A phenylalanine on a loop is the most distinctive residue of this site, a large aromatic side chain near a helix rich in acidic groups. It belongs to a DNA-binding transcriptional regulator of the MarR family from Bacteroidota, and the binder facing it is a nanobody of 112 residues. The structures and binding effects described here are computed, so they are plausible estimates and not measurements.

The target sequence is: MTKLSYSNVGTLLDRTTRLLKAHFQRAFKEAEIDLTPEQWVLLDHLQASGASSQTDLANGTFKDAPTVSRIIDKLAKKGFAARTRFPNDRRRYQVALTKKGEETHAVLYPRVQALREQTWEGLTEDDYAEFTRLLEGIRDNFPE

The starting nanobody is: EVQLVESGGGLVQAGGSLRLSCVASGIKRLVGWLAWYRQPPGNERDWVATIEGKRINYADSVKGRFTVSRDNAKNTLYLQMNSLEPEDTATYYCWDFDRSIWGQGTLVTVSS

Structure prediction before any mutation:
Amino acid sequence: MTKLSYSNVGTLLDRTTRLLKAHFQRAFKEAEIDLTPEQWVLLDHLQASGASSQTDLANGTFKDAPTVSRIIDKLAKKGFAARTRFPNDRRRYQVALTKKGEETHAVLYPRVQALREQTWEGLTEDDYAEFTRLLEGIRDNFPE
Amino acid sequence: EVQLVESGGGLVQAGGSLRLSCVASGIKRLVGWLAWYRQPPGNERDWVATIEGKRINYADSVKGRFTVSRDNAKNTLYLQMNSLEPEDTATYYCWDFDRSIWGQGTLVTVSS
């Protein structure tokens, strides 16, 4: 009781995460959209926030600046996002979805919601809340 | 059906304070990855703050003046806004990242 069997939890988390990501990736491929789950998360955030500085995007998603810049580069290369200058500060860039990015979001959103529903099938709202609490608790034991 | 409802907006003079609330219905606990955004009149939506567990980040423009907190017993996310400035005038929204849903917004007007 005082010592949890910690030998298998990390492996279970890793396998579960990989399985979920594989299903998201497959759904994107079936929709004929070239996007990774990591790219989807940032695309969805841009749809929610509108045009954003890269600093705000990094801070708002708890990602470091190099990671956000790399994801934005890939979204831009695929035509889903674009960098433009801020209207009142030509040295700063903002990032926003292109029309193609917005349309891609609209196509994928119902598929993503269906996968979210499937993920929690057979589980309760209390299970969701407790799982979230446990994951945050584990993560909070480790500094960024 | 899960819904987010913001409240607590109103008219306040510069230097004043307001506390906004975001209440969830259709779920027992408002947990996970949540954020406050604001949309100034005639402008794009701006990120204000994000909370995930004990981790909280603020936009530079509000750091030190605004505080996010969560009351699990009341299923409510709060935004305490102090030392308000006219530039804080906006409609304020809460956002649930995991469900990708917005609230309807609450208007804050800060007069000089």

At the start, the target's Phe62 is surrounded by Trp33 from the binder's CDR1 and by Thr50, Glu52, Arg55 and Asn57 from CDR2. CDR1 also lies along the target helix that runs through Glu125, Tyr128, Ala129 and Thr132, while CDR3 and the framework cover a patch around target Ala48. Each variant is made from the best design so far, the incumbent, and compared with it.

There is reason to expect that W33R makes binding stronger. The binder's tryptophan rests against target Thr61 and Phe62, whereas the arginine only grazes these residues, Gly60 and Glu136. A positive charge may suit the neighbourhood of Glu136, but no salt bridge appears, and the contacts do not really explain the gain. W33R is carried forward.

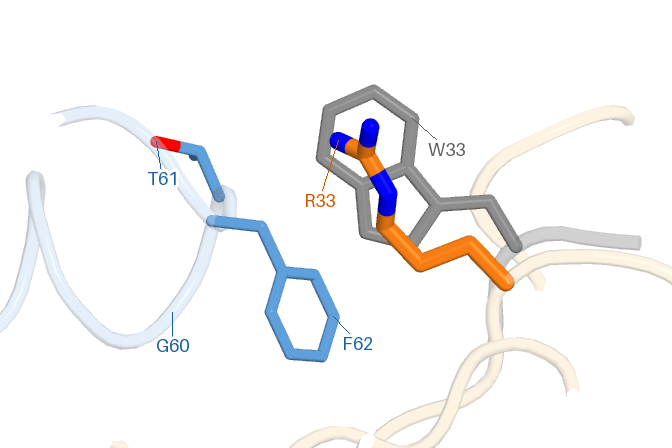
W33R is shown beside target Gly60, Thr61 and Phe62, with the old side chain in gray, the new one in orange and target residues in blue. Only one of the repeated predictions is pictured each time, with dashes for its possible hydrogen bonds; the description keeps to bonds found in a majority of the models.

When it comes to I56R, predicted binding stays about where it was. Either side chain merely brushes target Phe62. The neighbouring binder Arg55 gains a salt bridge to target Asp140 and hydrogen bonds to the backbone of Arg139 and Phe142, with no evident benefit. The incumbent stands.

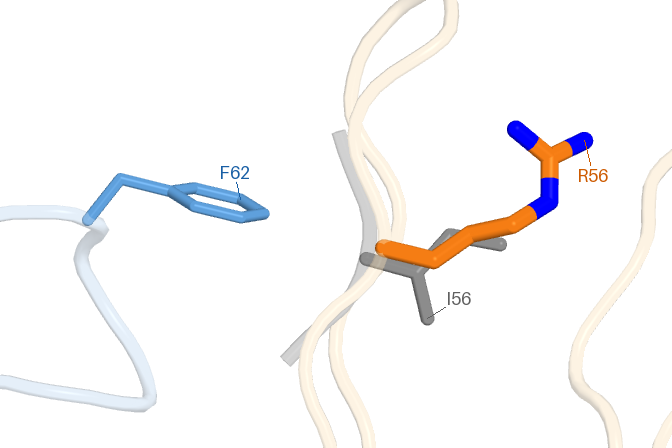
I56R is shown with target Phe62.

The K28R+T50L+N57Q variant is expected to lose affinity. Binder Arg28 adds a salt bridge to target Glu125, but the hydrogen bonds from binder Thr50 and Asn57 to the backbone of target Gly60 and Asn59 disappear. Leucine has no hydroxyl, and glutamine holds its amide one carbon farther out. Both still lean on Phe62, which suggests that covering the loop is not enough, although no change is isolated here.

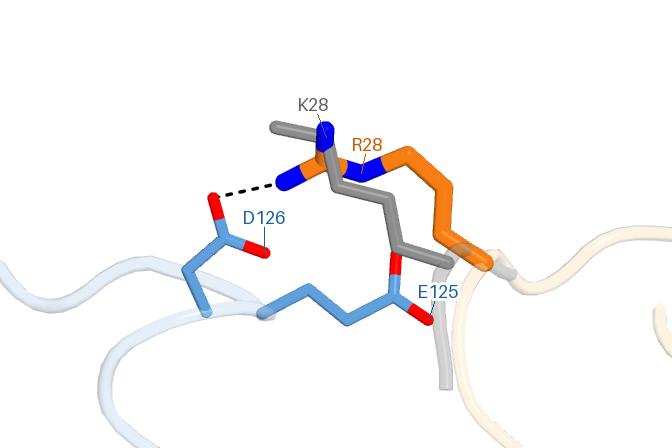
K28R is shown with target Glu125 and Asp126.

For binding, T50V+G53V+R55K is predicted to be very harmful. The variant cannot be placed reliably on the target, so there are no new contacts to read. In the binder it removes the Thr50 hydroxyl that bonds to target Gly60, puts a branched residue in place of flexible Gly53, and replaces the arginine that pairs with target Glu144. Any of these could contribute.

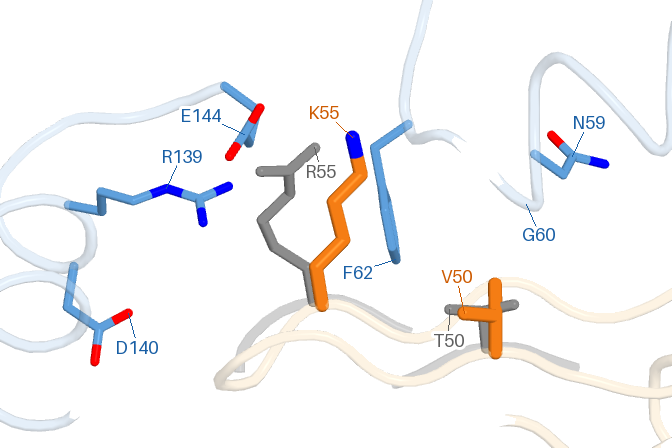
R55K and T50V are shown among target Asn59, Gly60, Phe62, Arg139, Asp140 and Glu144.

The binder with N57Y is predicted to underperform the incumbent. The tyrosine reaches target Glu144 with a hydrogen bond, but gives up the asparagine's bond to the Asn59 backbone and its contact with Phe62. Binder Thr50 also loses its hold on target Gly60. The ring is probably too large for this position and unsettles the fit of its neighbours against the loop.

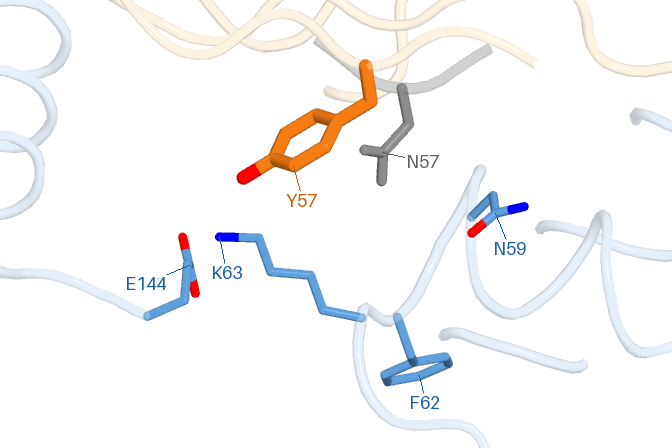
N57Y is shown with target Asn59, Phe62, Lys63 and Glu144.

Under D98N, computed affinity goes up. Both side chains hydrogen-bond to target Tyr128, though the asparagine no longer packs against it. Removing a negative charge near an acidic helix may help, but that is tentative. Binder Arg55 gains the same bonds it gains under I56R and N57Y, so these are a poor explanation. D98N joins W33R in the incumbent.

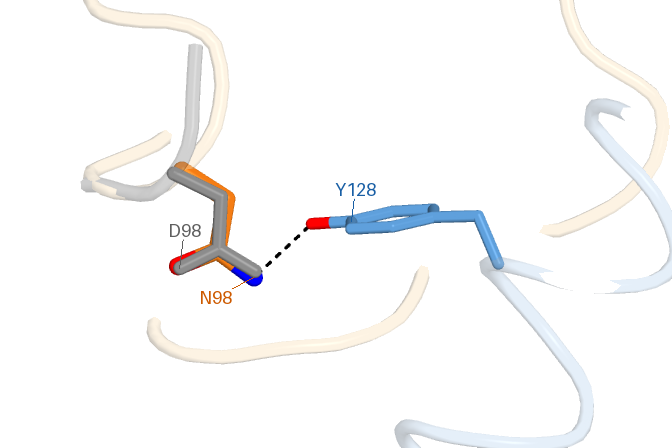
D98N is shown beside target Tyr128.

There is reason to expect that V31Y+G53D+W95S makes binding much weaker. Binder Tyr31 trades the valine's contact with target Tyr128 for Arg133. Binder Asp53 brings a carboxylate close to target Glu136 and Asp140, where repulsion is likely, and Ser95 loses the tryptophan's contact with target Ala48. Each is a plausible cost, and their shares cannot be separated.

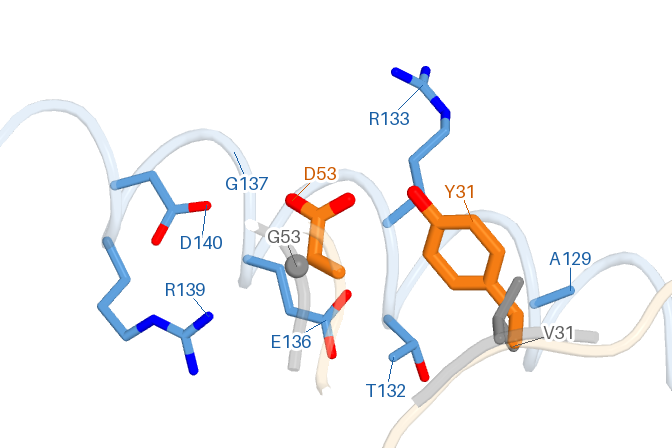
V31Y and G53D are shown along target Ala129, Thr132, Arg133, Glu136, Arg139 and Asp140.

With R29E+R33L+G53S, modelled binding gets worse. Locally the changes look reasonable: position 29 swaps a salt bridge with target Glu130 for one with Arg133, Leu33 touches target Thr61 and Phe62, and Ser53 hydrogen-bonds to target Asp140. However, binder Glu52 and Lys54 lose backbone hydrogen bonds to the target. Making CDR1 more negative beside an acidic helix, and giving up the previously favourable Arg33, may outweigh the new contacts.

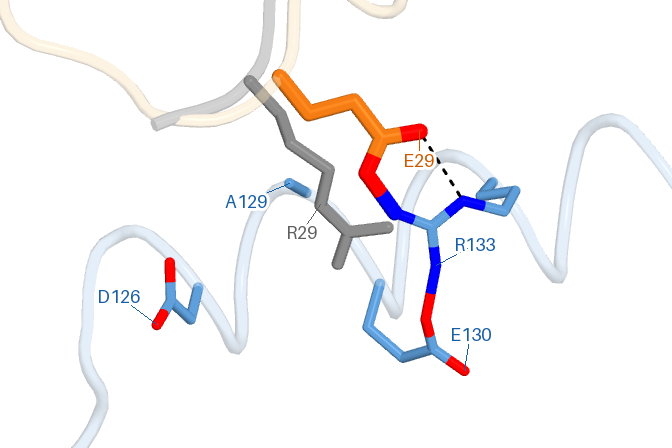
R29E is shown with target Asp126, Ala129, Glu130 and Arg133.

The G53S+Y58E+F97L variant is expected to gain affinity. Where the glycine hardly meets the target, Ser53 rests on Glu136 and again hydrogen-bonds to Asp140. Binder position 58 has no lasting contact before or after. Leu97 touches target His45 more lightly than the phenylalanine does, while binder Trp95 gains contact with target Ser49. A small hydroxyl between acidic residues is an attractive explanation, but the serine is also in the preceding variant and is never tested alone. All three changes are carried forward.

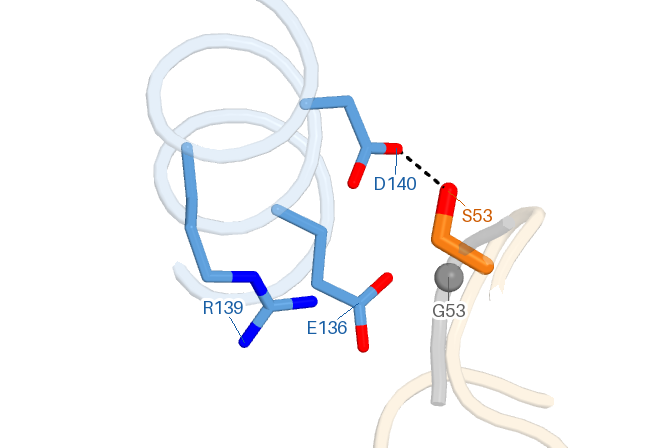
G53S is shown with target Glu136, Arg139 and Asp140.

For predicted binding, L34H is inconsequential. Neither leucine nor histidine makes a stable contact with the target from this position. Elsewhere, binder Asn98 regains a hydrogen bond to target Tyr128 and binder Glu52 loses contact with target Glu136. The incumbent keeps Leu34.

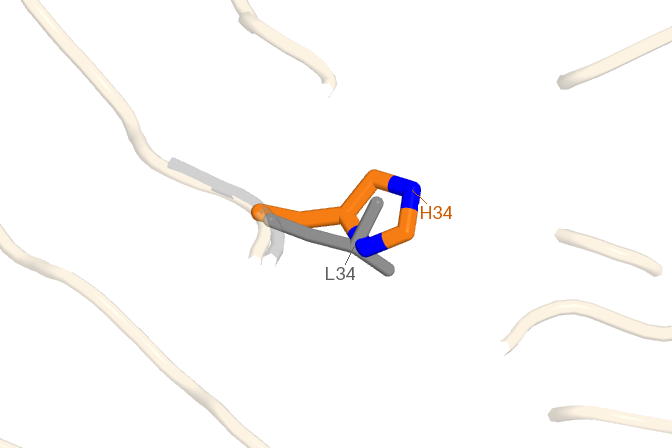
L34H is shown with no target residue near enough to draw.

The binder with I27Y+V31Y+R55W is predicted to fall far short of the incumbent. Tyr27 loses the isoleucine's contact with target Glu125, and Tyr31 again shifts toward target Arg133, this time leaving Ala129. Trp55 lies against target Arg139 and Glu144, but it cannot form the arginine's salt bridge and no longer covers Phe62. The bond from binder Thr50 to target Gly60 goes too, so the added bulk seems to disturb the fit at both helix and loop.

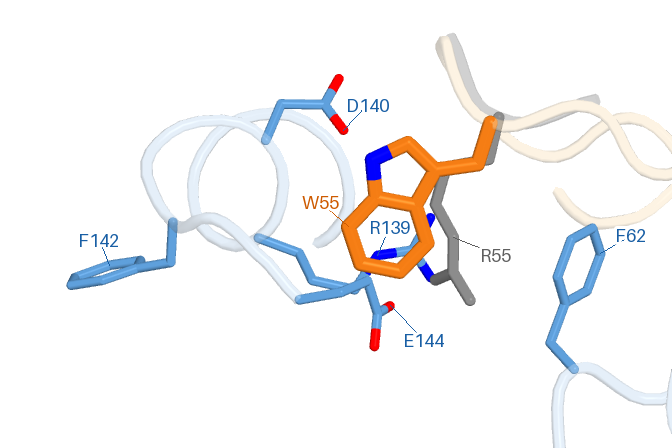
R55W is shown among target Phe62, Arg139, Asp140, Phe142 and Glu144.

Under R33Y+T50N+I56L, computed affinity goes down sharply, and no dependable arrangement of the complex emerges. In the incumbent, Arg33 and Thr50 both touch target Phe62, and Thr50 bonds to the Gly60 backbone, while Ile56 is peripheral. The changes at 33 and 50 are therefore the likelier causes, though only the old contacts support that inference.

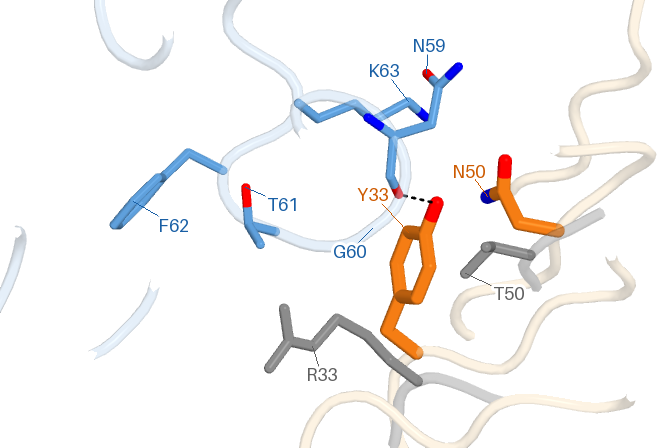
R33Y and T50N are shown beside the target stretch from Asn59 to Lys63.

There is reason to expect that I56R, tried again on the present incumbent, makes binding neither stronger nor weaker. The side chain still only skims target Phe62. Binder Arg55 again picks up bonds to target Arg139 and Asp140, while binder Asn57 loses its packing against target Asn59. Position 56 appears to contribute little, and the isoleucine stays.

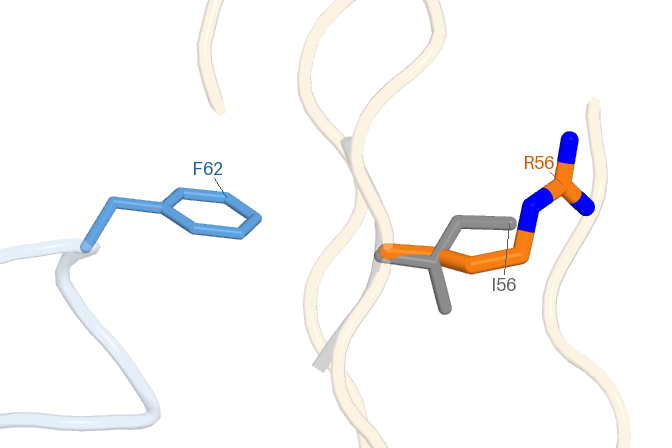
I56R is shown next to target Phe62.

When it comes to K28R alone, modelled binding is essentially unchanged. The arginine packs against target Asp126 and forms a salt bridge with it, where the lysine scarcely reaches. An ion pair at the rim of an interface often repays little more than the cost of displacing water, which may be the case here. The change is not kept.

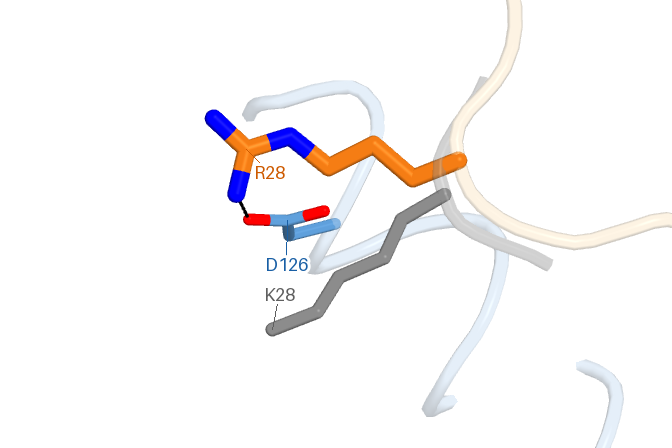
K28R is shown with target Asp126.

The K28R+N98L+R99M variant is expected to lose affinity. Met99 keeps the arginine's contact with target Tyr128 but loses its salt bridge to Glu125, which binder Arg28 now takes up. Leu98, like the asparagine before it, makes only glancing contact. Since K28R alone is neutral, suspicion falls on the two hydrophobic replacements in CDR3, and a bridge from position 28 apparently does not compensate.

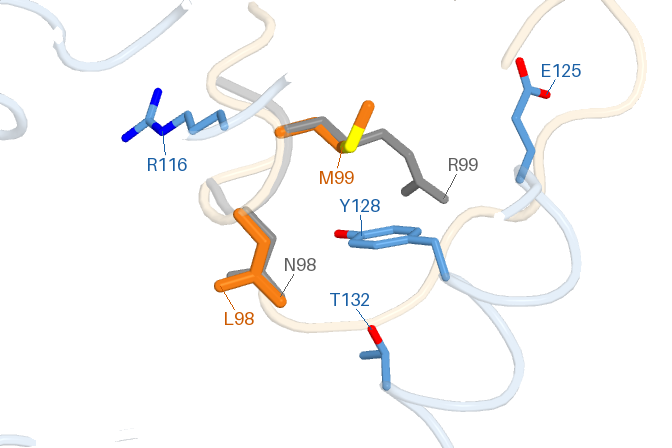
R99M and N98L are shown with target Arg116, Glu125, Tyr128 and Thr132.

For binding, G32D+S53G+R55S is predicted to be severely harmful. Binder Asp32 gains a salt bridge to target Arg139 but sits close to the like charge of Glu136. Gly53 gives up the serine's hydrogen bond to target Asp140, and Ser55 still touches target Phe62 but has no bridge to Glu144. Together the changes make the binder more negative and remove partners for the target's acids, a likely reason for the drop.

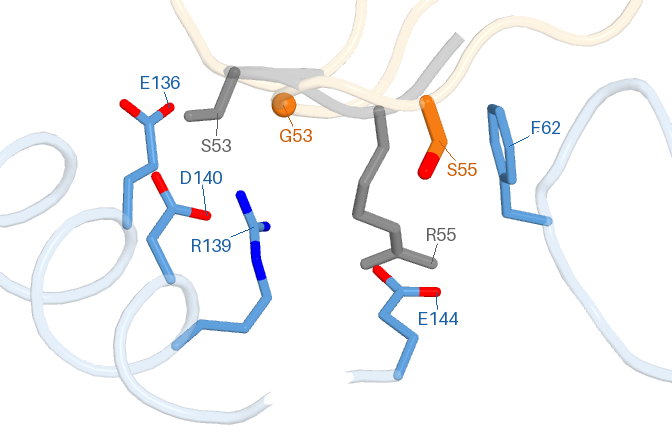
R55S and S53G are shown with target Phe62, Glu136, Arg139, Asp140 and Glu144.

The binder with K28D+K54P+R55P is predicted to underperform the incumbent by a wide margin, and its position on the target is too uncertain to interpret. Consecutive prolines would restrict the CDR2 backbone, besides removing the arginine that meets target Phe62 and Glu144. Asp28 would put an acid near target Asp126. Loop shape and lost positive charge are both possible causes.

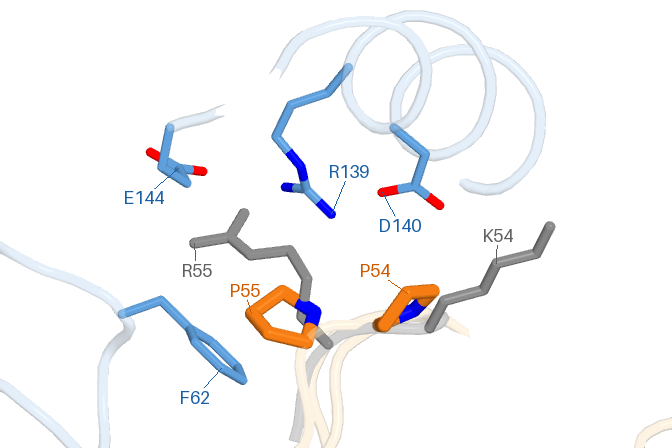
R55P and K54P are shown with the variant laid onto the earlier design's pose, near target Phe62, Arg139, Asp140 and Glu144.

Under I27N+K28H+N98D, predicted affinity goes up. Asn27 and His28 only brush target Glu125, and Asp98 only brushes target Tyr128. The gains appear in their neighbours: binder Arg29 leaves target Glu130 and the like-charged Arg133 to rest on Glu125 with a backbone hydrogen bond, and binder Val31 regains target Tyr128. A better seating of CDR1 may be responsible. The variant also undoes the earlier favourable D98N, so either that preference depends on context or the other changes outweigh it. All three changes are kept.

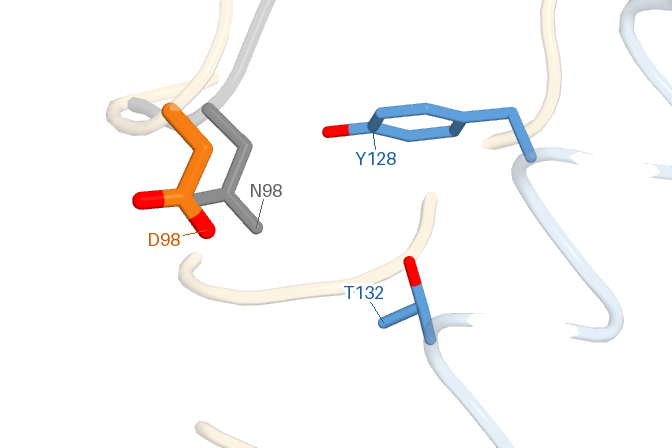
N98D is shown with target Tyr128 and Thr132.

This last variant is the best design overall, and it is predicted to bind far better than the starting nanobody, in a confidently modelled complex. It carries I27N+K28H+W33R+G53S+Y58E+F97L, with position 98 back at its original aspartate.

Its sequence is: EVQLVESGGGLVQAGGSLRLSCVASGNHRLVGRLAWYRQPPGNERDWVATIESKRINEADSVKGRFTVSRDNAKNTLYLQMNSLEPEDTATYYCWDLDRSIWGQGTLVTVSS

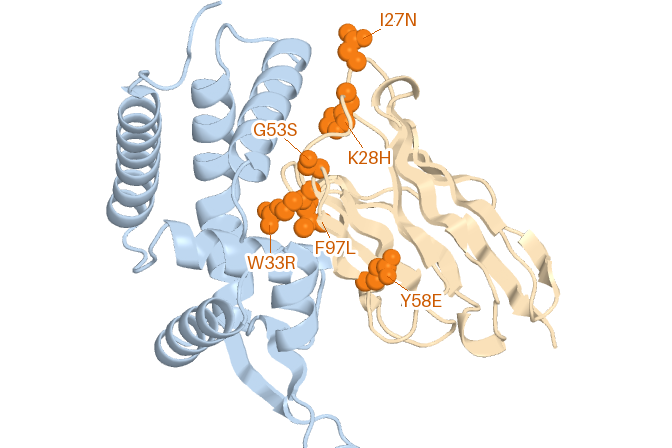
The whole final complex is shown with the target in pale blue, the binder in pale orange and the side chains that differ from the start as orange spheres.

The predictions favor a binder that surrounds target Phe62 while hydrogen-bonding to the backbone just before it. Small polar side chains do this at binder positions 50 and 57, with threonine bonding to target Gly60 and asparagine to Asn59. At position 33, arginine is preferred to tryptophan, and in the final complex it bonds to the backbone of target Thr61. Binder Arg55 links Phe62 to target Glu144, and every variant that replaces it fares much worse, though always in company with other changes.

Along the acidic helix, the favored binder has a compact valine at 31 against target Tyr128, Ala129 and Thr132, and a small hydrogen-bond donor, serine, at 53 facing Asp140. Its charges are complementary, with binder Arg99, Arg70 and Glu52 pairing with target Glu125, Glu136 and Arg139 respectively. Binder tryptophans supply broad packing, Trp47 against target Asp56, Asn59 and Gly60, and Trp95 and Trp102 around Ala48. Binder positions 28, 34 and 56 tolerate the single changes tried but gain nothing from them.

The predictions disfavor tyrosine at binder position 57 and, on the less direct evidence of combined changes, large rings at 31 and 55, replacement of Thr50, acids at 32 or 53, prolines in CDR2 and hydrophobic residues at 98 and 99. They give little reward to an extra salt bridge at the rim, and favor keeping the close polar fit around the target's Phe62 intact.